Designing a minibinder against Sensors of blue-light using FAD, from Shimia

Target sequence: MKFVIYNSLSLHPAFETVDMEILREAFKFNATHGITGFLYRCHQHYYQYFEGTADIVDDLLPRIAKDKRHTDFQVLQVDDISSRRFTGWSMGYSRAASELQSALLSPSSSAEDVRERLTLEAQKQRATHIPPQKKM

Starting binder sequence: MRRAERFRRYLRMALEDPDRMLRYMERSPDREAREAARRIRRKLRERGIGDYHAFVIVELYEFLERRAR

This is the structural model for those sequences.
């Protein structure tokens, strides 16, 4: 399997429907093709990790790079992995909390910084997820 | 107000706290909103916990699109 980490500049303001359109398309594609990953929006920039079989990752990467909804597409890392990091995340998503400085990323953030932030965001969402309730 | 602007407002609310938004929908006087929230909860149970926020956001977006028609 391979993974990719990239950042890019969104061509649309925050809180417009374009992020939802991206999520809807990615969620459907990723679930169908065994891609798992997490997308993070910090101010005007996207930061994403995605992983899957090498053939699918190699096919998807240039399609993302050519997507007209963003520009300044920059691959931070591409590498082989033996097991998934985001199992169960067909397309995770978070937005940076503007009041929390430690949640901020920039285009100069390293691949490791991006990966660590996305991992933390996924952990936070799992921690807030309410398990099925057993009434007693 | 334009339809797109209403969509942005509702989607922003869901992006900030999807679970809170689902809870409000479950208690809505609007039957369609209550039914949509129950459907989203059922689908979440079928899919597991990993996709929670993105899945809720996508399902809410589709509900709002249909309703704005």
């Amino acid at each position: 399997m391979k993974f990719v980490i990239y950042n890019s500049l969104s061509l649309h303001p925050a809180f417009e429907t374009v992020d939802m359109e991206i999520l809807r398309e990615a969620f459907k594609f990723n679930a169908t093709h065994g891609i798992t990953g997490f997308l993070y929006r910090c101010h005007q920039h996207y930061y994403q990790y995605f992983e899957g079989t090498a053939d699918i990752v190699d096919d998807l990467l240039p399609r993302i790079a050519k997507d007209k909804r963003h520009t300044d597409f920059q691959v931070l890392q591409v590498d082989d992995i033996s097991s998934r990091r985001f199992t169960g995340w067909s397309m995770g998503y978070s937005r940076a909390a503007s009041e929390l400085q430690s949640a901020l990323l920039s285009p100069s953030s390293s691949a490791e910084d991006v990966r660590e932030r996305l991992t933390l965001e996924a952990q936070k969402q799992r921690a807030t997820h309410i398990p099925p309730q057993k009434k007693m | 107000m334009r339809r797109a602007e209403r969509f942005r407002r509702y989607l922003r609310m869901a992006l900030e706290d999807p679970d809170r938004m689902l809870r409000y929908m479950e208690r809505s006087p609007d039957r369609e909103a209550r039914e949509a929230a129950r459907r989203i909860r059922r689908k979440l149970r079928e899919r597991g916990i990993g996709d929670y926020h993105a899945f809720v956001i996508v399902e809410l977006y589709e509900f709002l699109e249909r309703r704005a028609r």

All structures here are computed rather than measured, so every effect on binding is a prediction.

1. What does A54S do in helix 4 of the binder? The starting design has no reliably modelled position on the target, so A54 has no contacts to describe. Result: The design comes out ahead in the prediction and becomes the reference, on which further mutations are made. S54 rests against target F27 and hydrogen-bonds to the backbone of target M91 and Y93. Its small hydroxyl group probably anchors the helix in a way that alanine cannot.

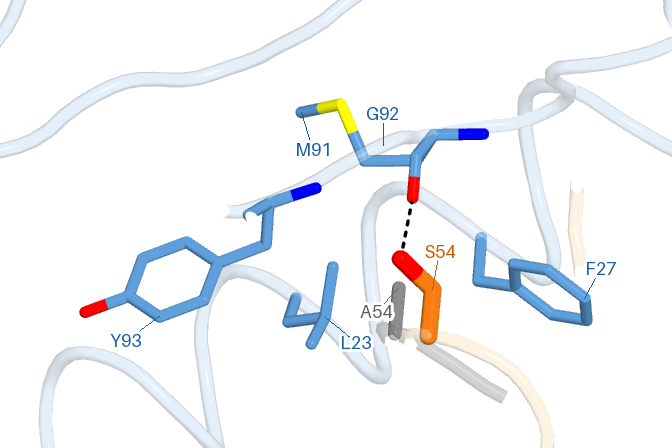
A54S beside target L23, F27, M91 and Y93, with the old side chain gray, the new one orange and target residues blue. Dashes in these pictures mark polar contacts in a single prediction; a bond that most other predictions lack is treated as absent in the text.

2. How do R47M and V58I fare together? Binder R47, in a loop, touches target F27, while V58 in helix 4 meets target L23 and R24. Result: The prediction is about level, and the reference stays. M47 keeps the F27 contact and I58 extends to that ring, but binder F55 loses it. The gain and loss may cancel.

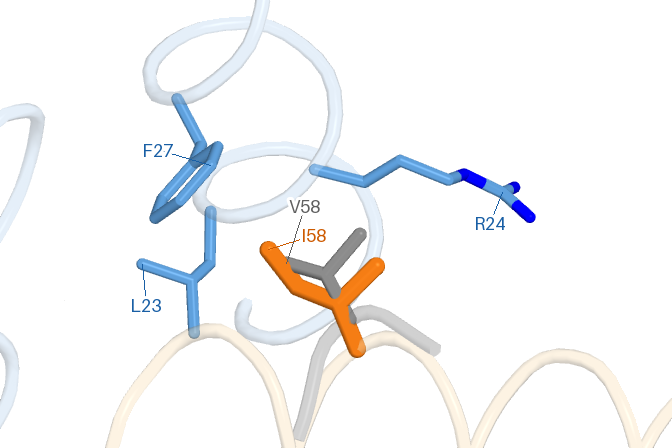
V58I with target L23, R24 and F27.

3. What follows from H53F and E62Q, both in helix 4? H53 lies against target Q125, and E62 forms a salt bridge with target R24. Result: This pair comes out behind, with no dependable placement on the target, and is dropped. Glutamine lacks the charge for the salt bridge, and phenylalanine may suit the polar Q125 poorly. Either could be responsible.

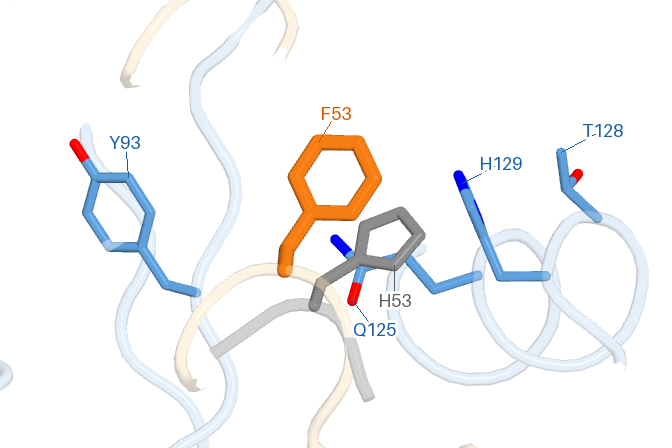
H53F with target Y93, Q125, T128 and H129.

4. What happens with R8F, D51Q and H53N? R8 in helix 1 grazes target F15 and E16. D51 in helix 4 touches target F27 and W89 and hydrogen-bonds to the S90 backbone, while H53 meets target Q125. Result: The design roughly ties with the reference and is not kept. F8 reaches target T17, N53 stays on Q125, and Q51 retains the aspartate's contacts while adding target G88 and a further hydrogen bond to S90. The polar replacements seem to do much the same job as the originals.

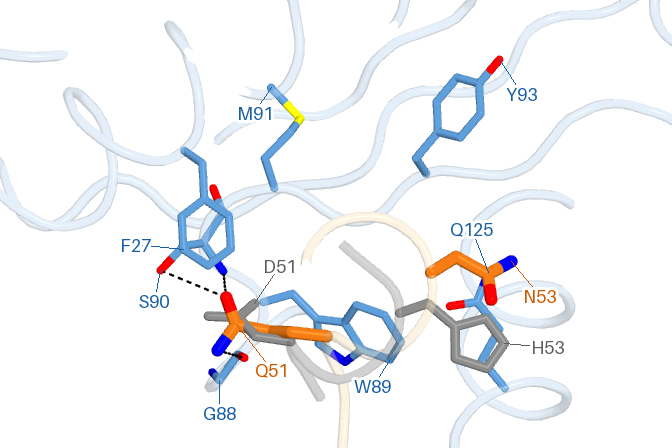
D51Q and H53N with target F27, G88, W89, S90 and Q125.

5. What is the effect of Y52F, I57A and Y61L in helix 4? Y52 touches target H129, and I57 meets target M20 and L23. Y61 spans target T17, M20, E21 and R24, hydrogen-bonding to E21. Result: Little changes in the prediction, so the reference stands. F52 still meets H129, but A57 only brushes M20 and L61 keeps M20 alone. Binder V58 gains target F27, while binder R47 and F55 lose it and binder L15 leaves target F15. These thinner contacts do not explain the even outcome.

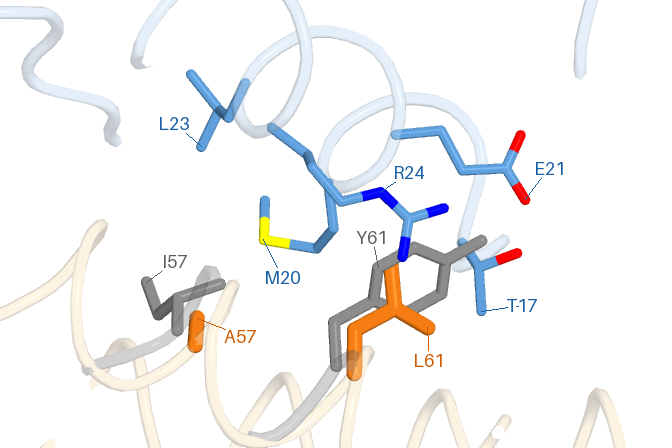
Y61L and I57A with target T17, M20, E21, L23 and R24.

6. How does the binder respond to F7Q and S54K? F7 in helix 1 leans on target T17, and S54 sits against target F27, bonded to the backbone of M91 and Y93. Result: The design falls far behind in the prediction, has no reliable position, and is discarded. Lysine is probably too long for the serine's site, though removing the F7 ring may also contribute.

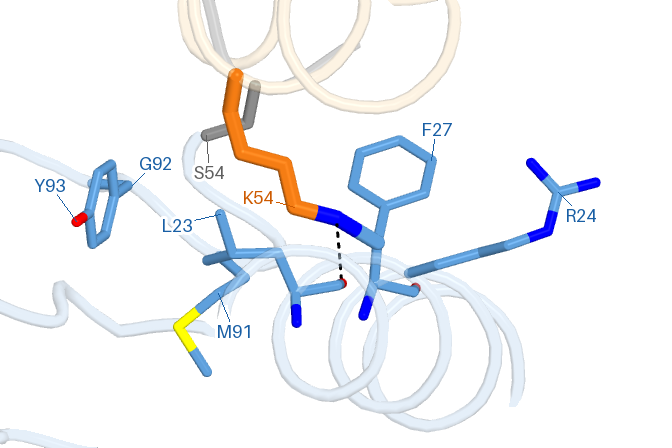
S54K with target L23, F27, M91 and Y93.

7. What does D51S do alone? D51 contacts target F27 and W89 and hydrogen-bonds to the backbone of target S90. Result: Serine comes out behind, and D51 stays. The modelled arrangement becomes uncertain, perhaps because the shorter, uncharged side chain cannot hold the target loop around S90.

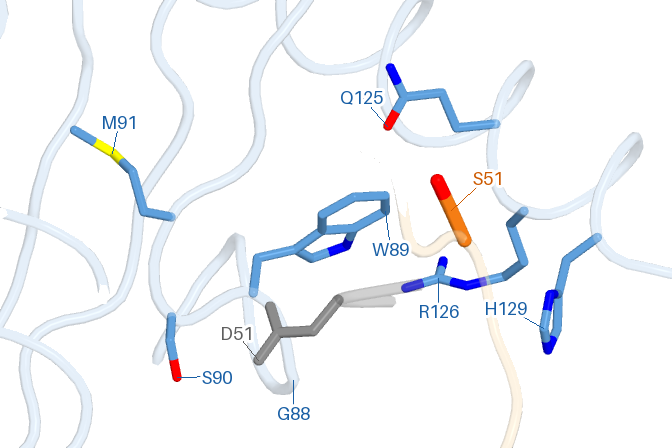
D51S, overlaid on the earlier design's pose, with target G88, W89, S90 and M91.

8. Where do R23W, R47I and D51Q leave the design? R23 in helix 2 has no lasting target contact, R47 touches target F27, and D51 engages target F27, W89 and S90. Result: It lands behind the reference, without a trustworthy placement, and is set aside. D51Q is tolerated in design 4, which casts some suspicion on R23W, R47I or the combination.

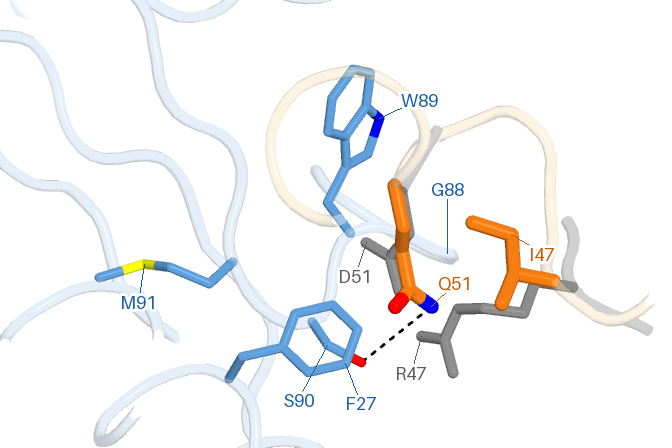
D51Q and R47I with target F27, G88, W89 and S90.

9. What about R23L by itself? The original helix 2 arginine makes no consistent contact with the target. Result: The two finish about level, and R23 remains. Leucine finds no steady partner either, and binder L15 loses target F15. Position 23 appears to contribute little to the interface.

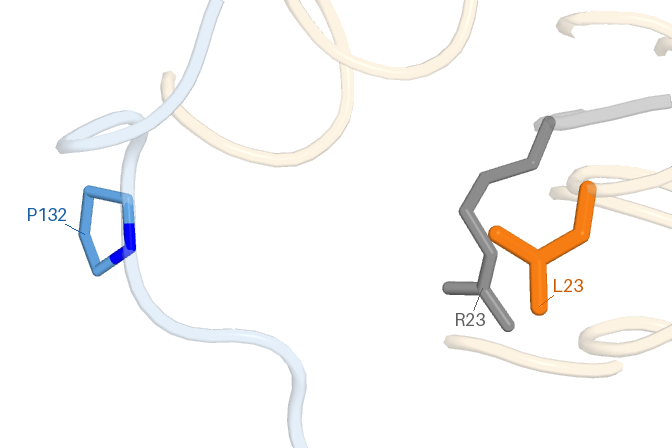
R23L with target P132.

10. How do V58A and E62R compare with the reference? V58 contacts target L23 and R24, and E62 pairs with the charge of that same arginine. Result: They come out behind and are dropped, with no clear binding arrangement predicted. R62 would plausibly repel R24, while alanine offers less nonpolar surface. Both designs that remove the E62 charge fall behind, although neither isolates it.

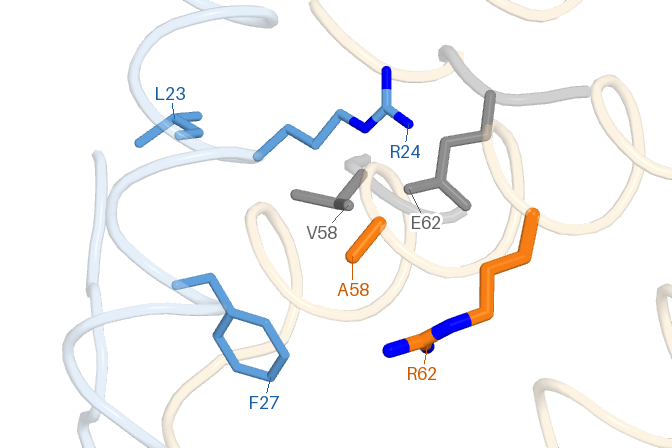
V58A and E62R with target L23, R24 and F27.

11. What comes of D19N, G50D and Y61F? D19 in helix 2 has no steady partner, and G50 in helix 4 skims target G88 and W89. Y61 covers target T17, M20, E21 and R24, with a hydrogen bond to E21. Result: The prediction puts this design ahead, and all three mutations enter the reference. D50 settles against G88 and W89 and forms a salt bridge with target R126. F61 keeps the packing without the hydrogen bond, and N19 remains unengaged. Binder Y52 gains hydrogen bonds to target T128 and the Q125 backbone, while binder R47 leaves target F27. The new side chain at 50 is a plausible but unproven source of the gain.

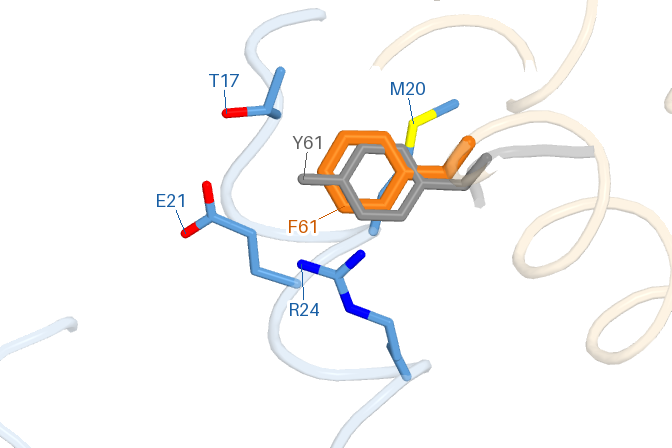
Y61F with target T17, M20, E21 and R24.

12. What do R12I, D51M and H53L do? R12 in helix 1 touches target F15. D51 now hydrogen-bonds to the backbone of target S90 and M91, and H53 to target Q125. Result: This design comes out far behind, cannot be placed reliably, and is discarded. Nonpolar side chains at 51 and 53 probably forfeit those hydrogen bonds, but their effects cannot be separated from that of R12I.

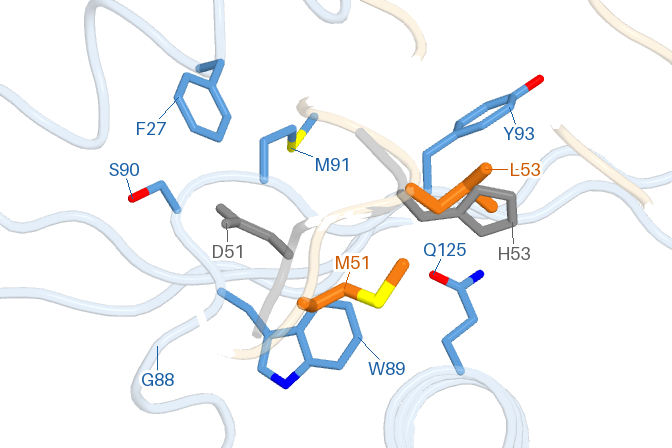
D51M and H53L with target F27, S90, M91 and Q125.

13. How do R12K, D50N and F61M fare? R12 meets target F15, D50 contacts target G88, W89 and R126, and F61 lies across target T17, M20, E21 and R24. Result: The prediction is essentially unchanged, as is the reference. K12 keeps F15, N50 trades the salt bridge for hydrogen bonds to target R126 and the T87 backbone, and M61 loses T17. Among other shifts, binder L15 moves from target F15 and M20 to R95, and binder R8 picks up T17. These exchanges may balance out.

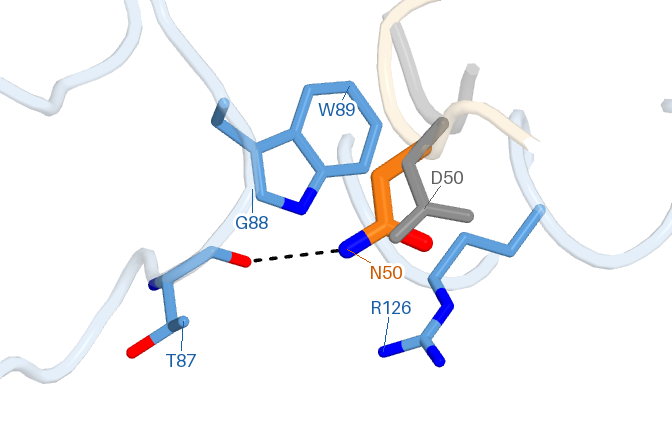
D50N with target T87, G88, W89 and R126.

14. What happens with D50I alone? D50 rests on target G88 and W89 and makes the salt bridge to target R126. Result: Isoleucine comes out about even and is not adopted. It keeps the loop contacts without the salt bridge, and binder Y52 adds contact with target T128. This suggests that filling the space beside the loop matters more than carrying a charge.

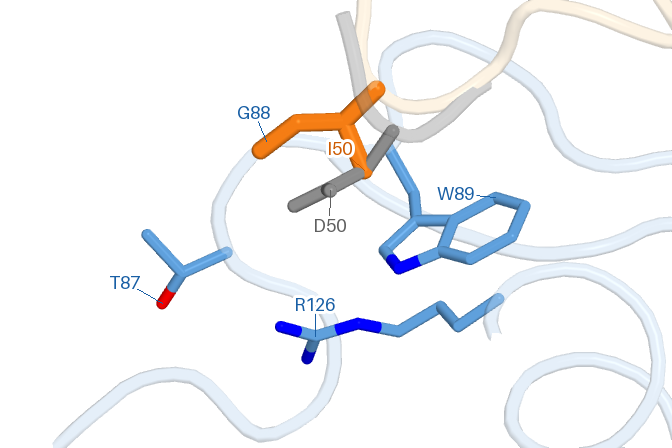
D50I with target T87, G88, W89 and R126.

15. What is the effect of I49P with D50N? I49, at the start of helix 4, only grazes target H129, while D50 meets target G88, W89 and R126. Result: The pair comes out ahead in the prediction and joins the reference. P49 lies against R126 and H129, and N50 keeps the loop packing while hydrogen-bonding to R126 and the target T87 backbone. Binder D51 adds a bond to target S90 but leaves W89, S54 gains target L23, and binder L15 and E16 lose target F15. Proline often suits a helix's first turn and may help seat this one, though it is not tested alone.

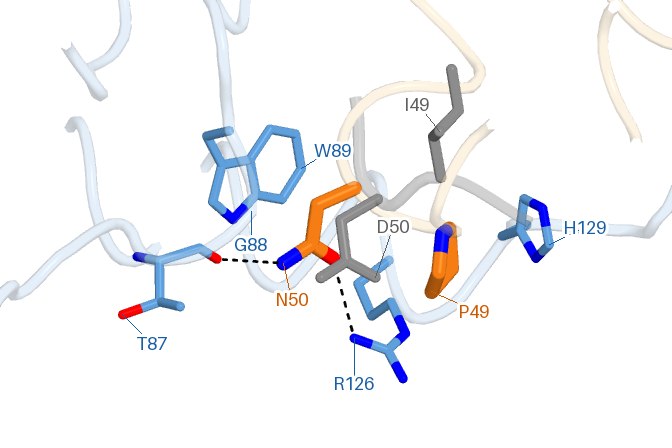
D50N and I49P with target T87, G88, W89, R126 and H129.

16. How does V58I fare on its own? V58 touches L23 and R24 on the target helix. Result: Isoleucine moves ahead in the prediction and is kept. It holds both contacts and also reaches target F27, so its extra carbon probably improves the nonpolar fit. The same mutation gives a tie in design 2, where R47M or the earlier surroundings may mask its benefit.

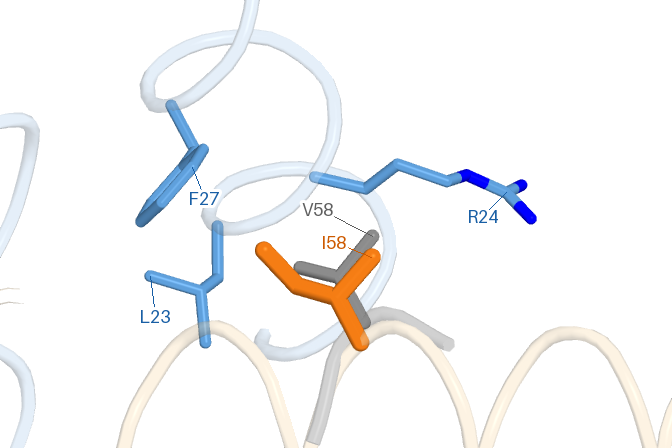
V58I with target L23, R24 and F27.

17. What follows from L15V and Y52F? L15 in helix 1 now touches Y93 and R95 on a target strand, and Y52 meets target H129. Result: The design comes out ahead and becomes the reference. V15 contacts target M20 and Y93, F52 stays on H129, and binder N19 loses a contact with target I130. The smaller side chains may fit more easily, but the contacts offer no clear explanation.

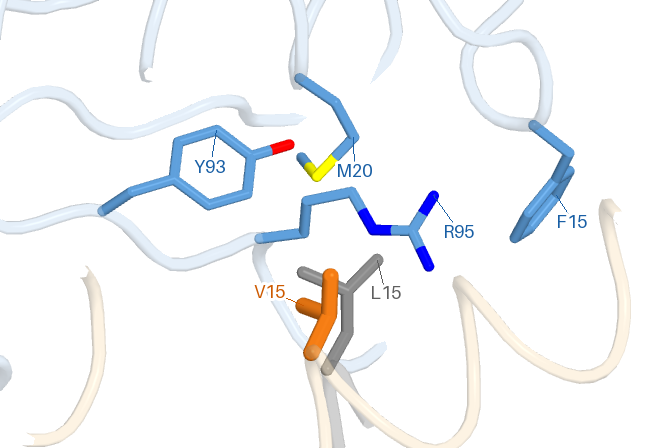
L15V with target F15, M20, Y93 and R95.

18. What do P29G and G48D do in the binder's loops? Neither original residue has a lasting contact with the target. Result: The prediction places this design ahead, and both mutations are kept. G29 has no steady partner, while D48 touches target G88. Binder P18 and N19 gain target I130, and binder R41 hydrogen-bonds to the backbone of target P131. The altered loops may let helices 2 and 3 settle against this stretch, though neither mutation can be credited alone.

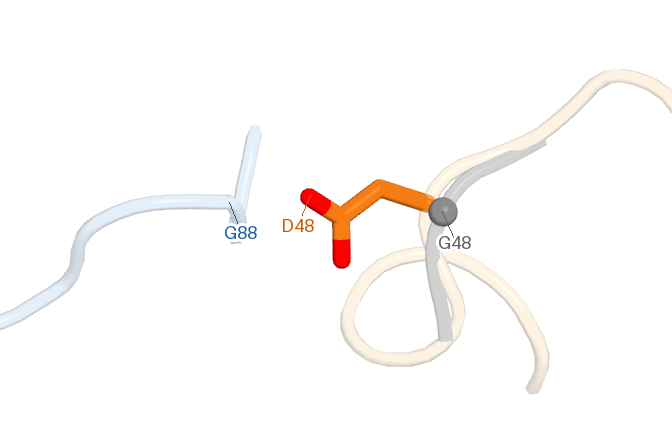
G48D with target G88.

Design 18 is the best overall and comes out far ahead of the start in the prediction, with a confidently modelled interface. It carries L15V, D19N, P29G, G48D, I49P, G50N, Y52F, A54S, V58I and Y61F.

Final binder sequence: MRRAERFRRYLRMAVEDPNRMLRYMERSGDREAREAARRIRRKLRERDPNDFHSFVIIELFEFLERRAR

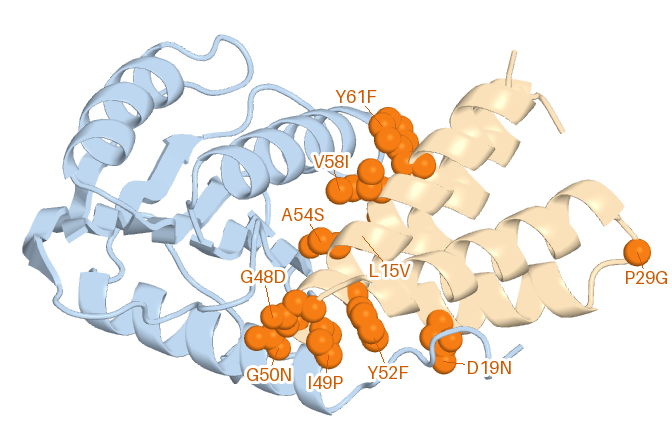
The final complex, with the target pale blue, the binder pale orange and side chains that differ from the start shown as orange spheres.

What does this target want from a binder? The predictions favor an interface built on helix 4, with compact polar side chains bonding to the target backbone around S90 and M91. Serine at 54 and aspartate at 51 each have support from a single mutation, although glutamine at 51 is tolerated in one combination. Beside them, the predictions favor nonpolar packing on target M20, L23 and F27, most clearly from isoleucine at 58. Binder I57 and F61 share this surface but tolerate smaller replacements, while acidic E62 and E65 pair with target R24.

At the edges, the favored design has proline at 49 and a side chain at 50, not necessarily charged, against target G88 and W89. It keeps a polar residue at 53 near target Q125 and an aromatic ring at 52, which joins helices 2 and 3 along target I130 to Q133. The predictions argue against alanine at 54 and serine at 51. With less certainty, because the mutations come in groups, they also argue against a long, charged residue at 54, nonpolar residues at 51 and 53, and removing or reversing the negative charge at 62.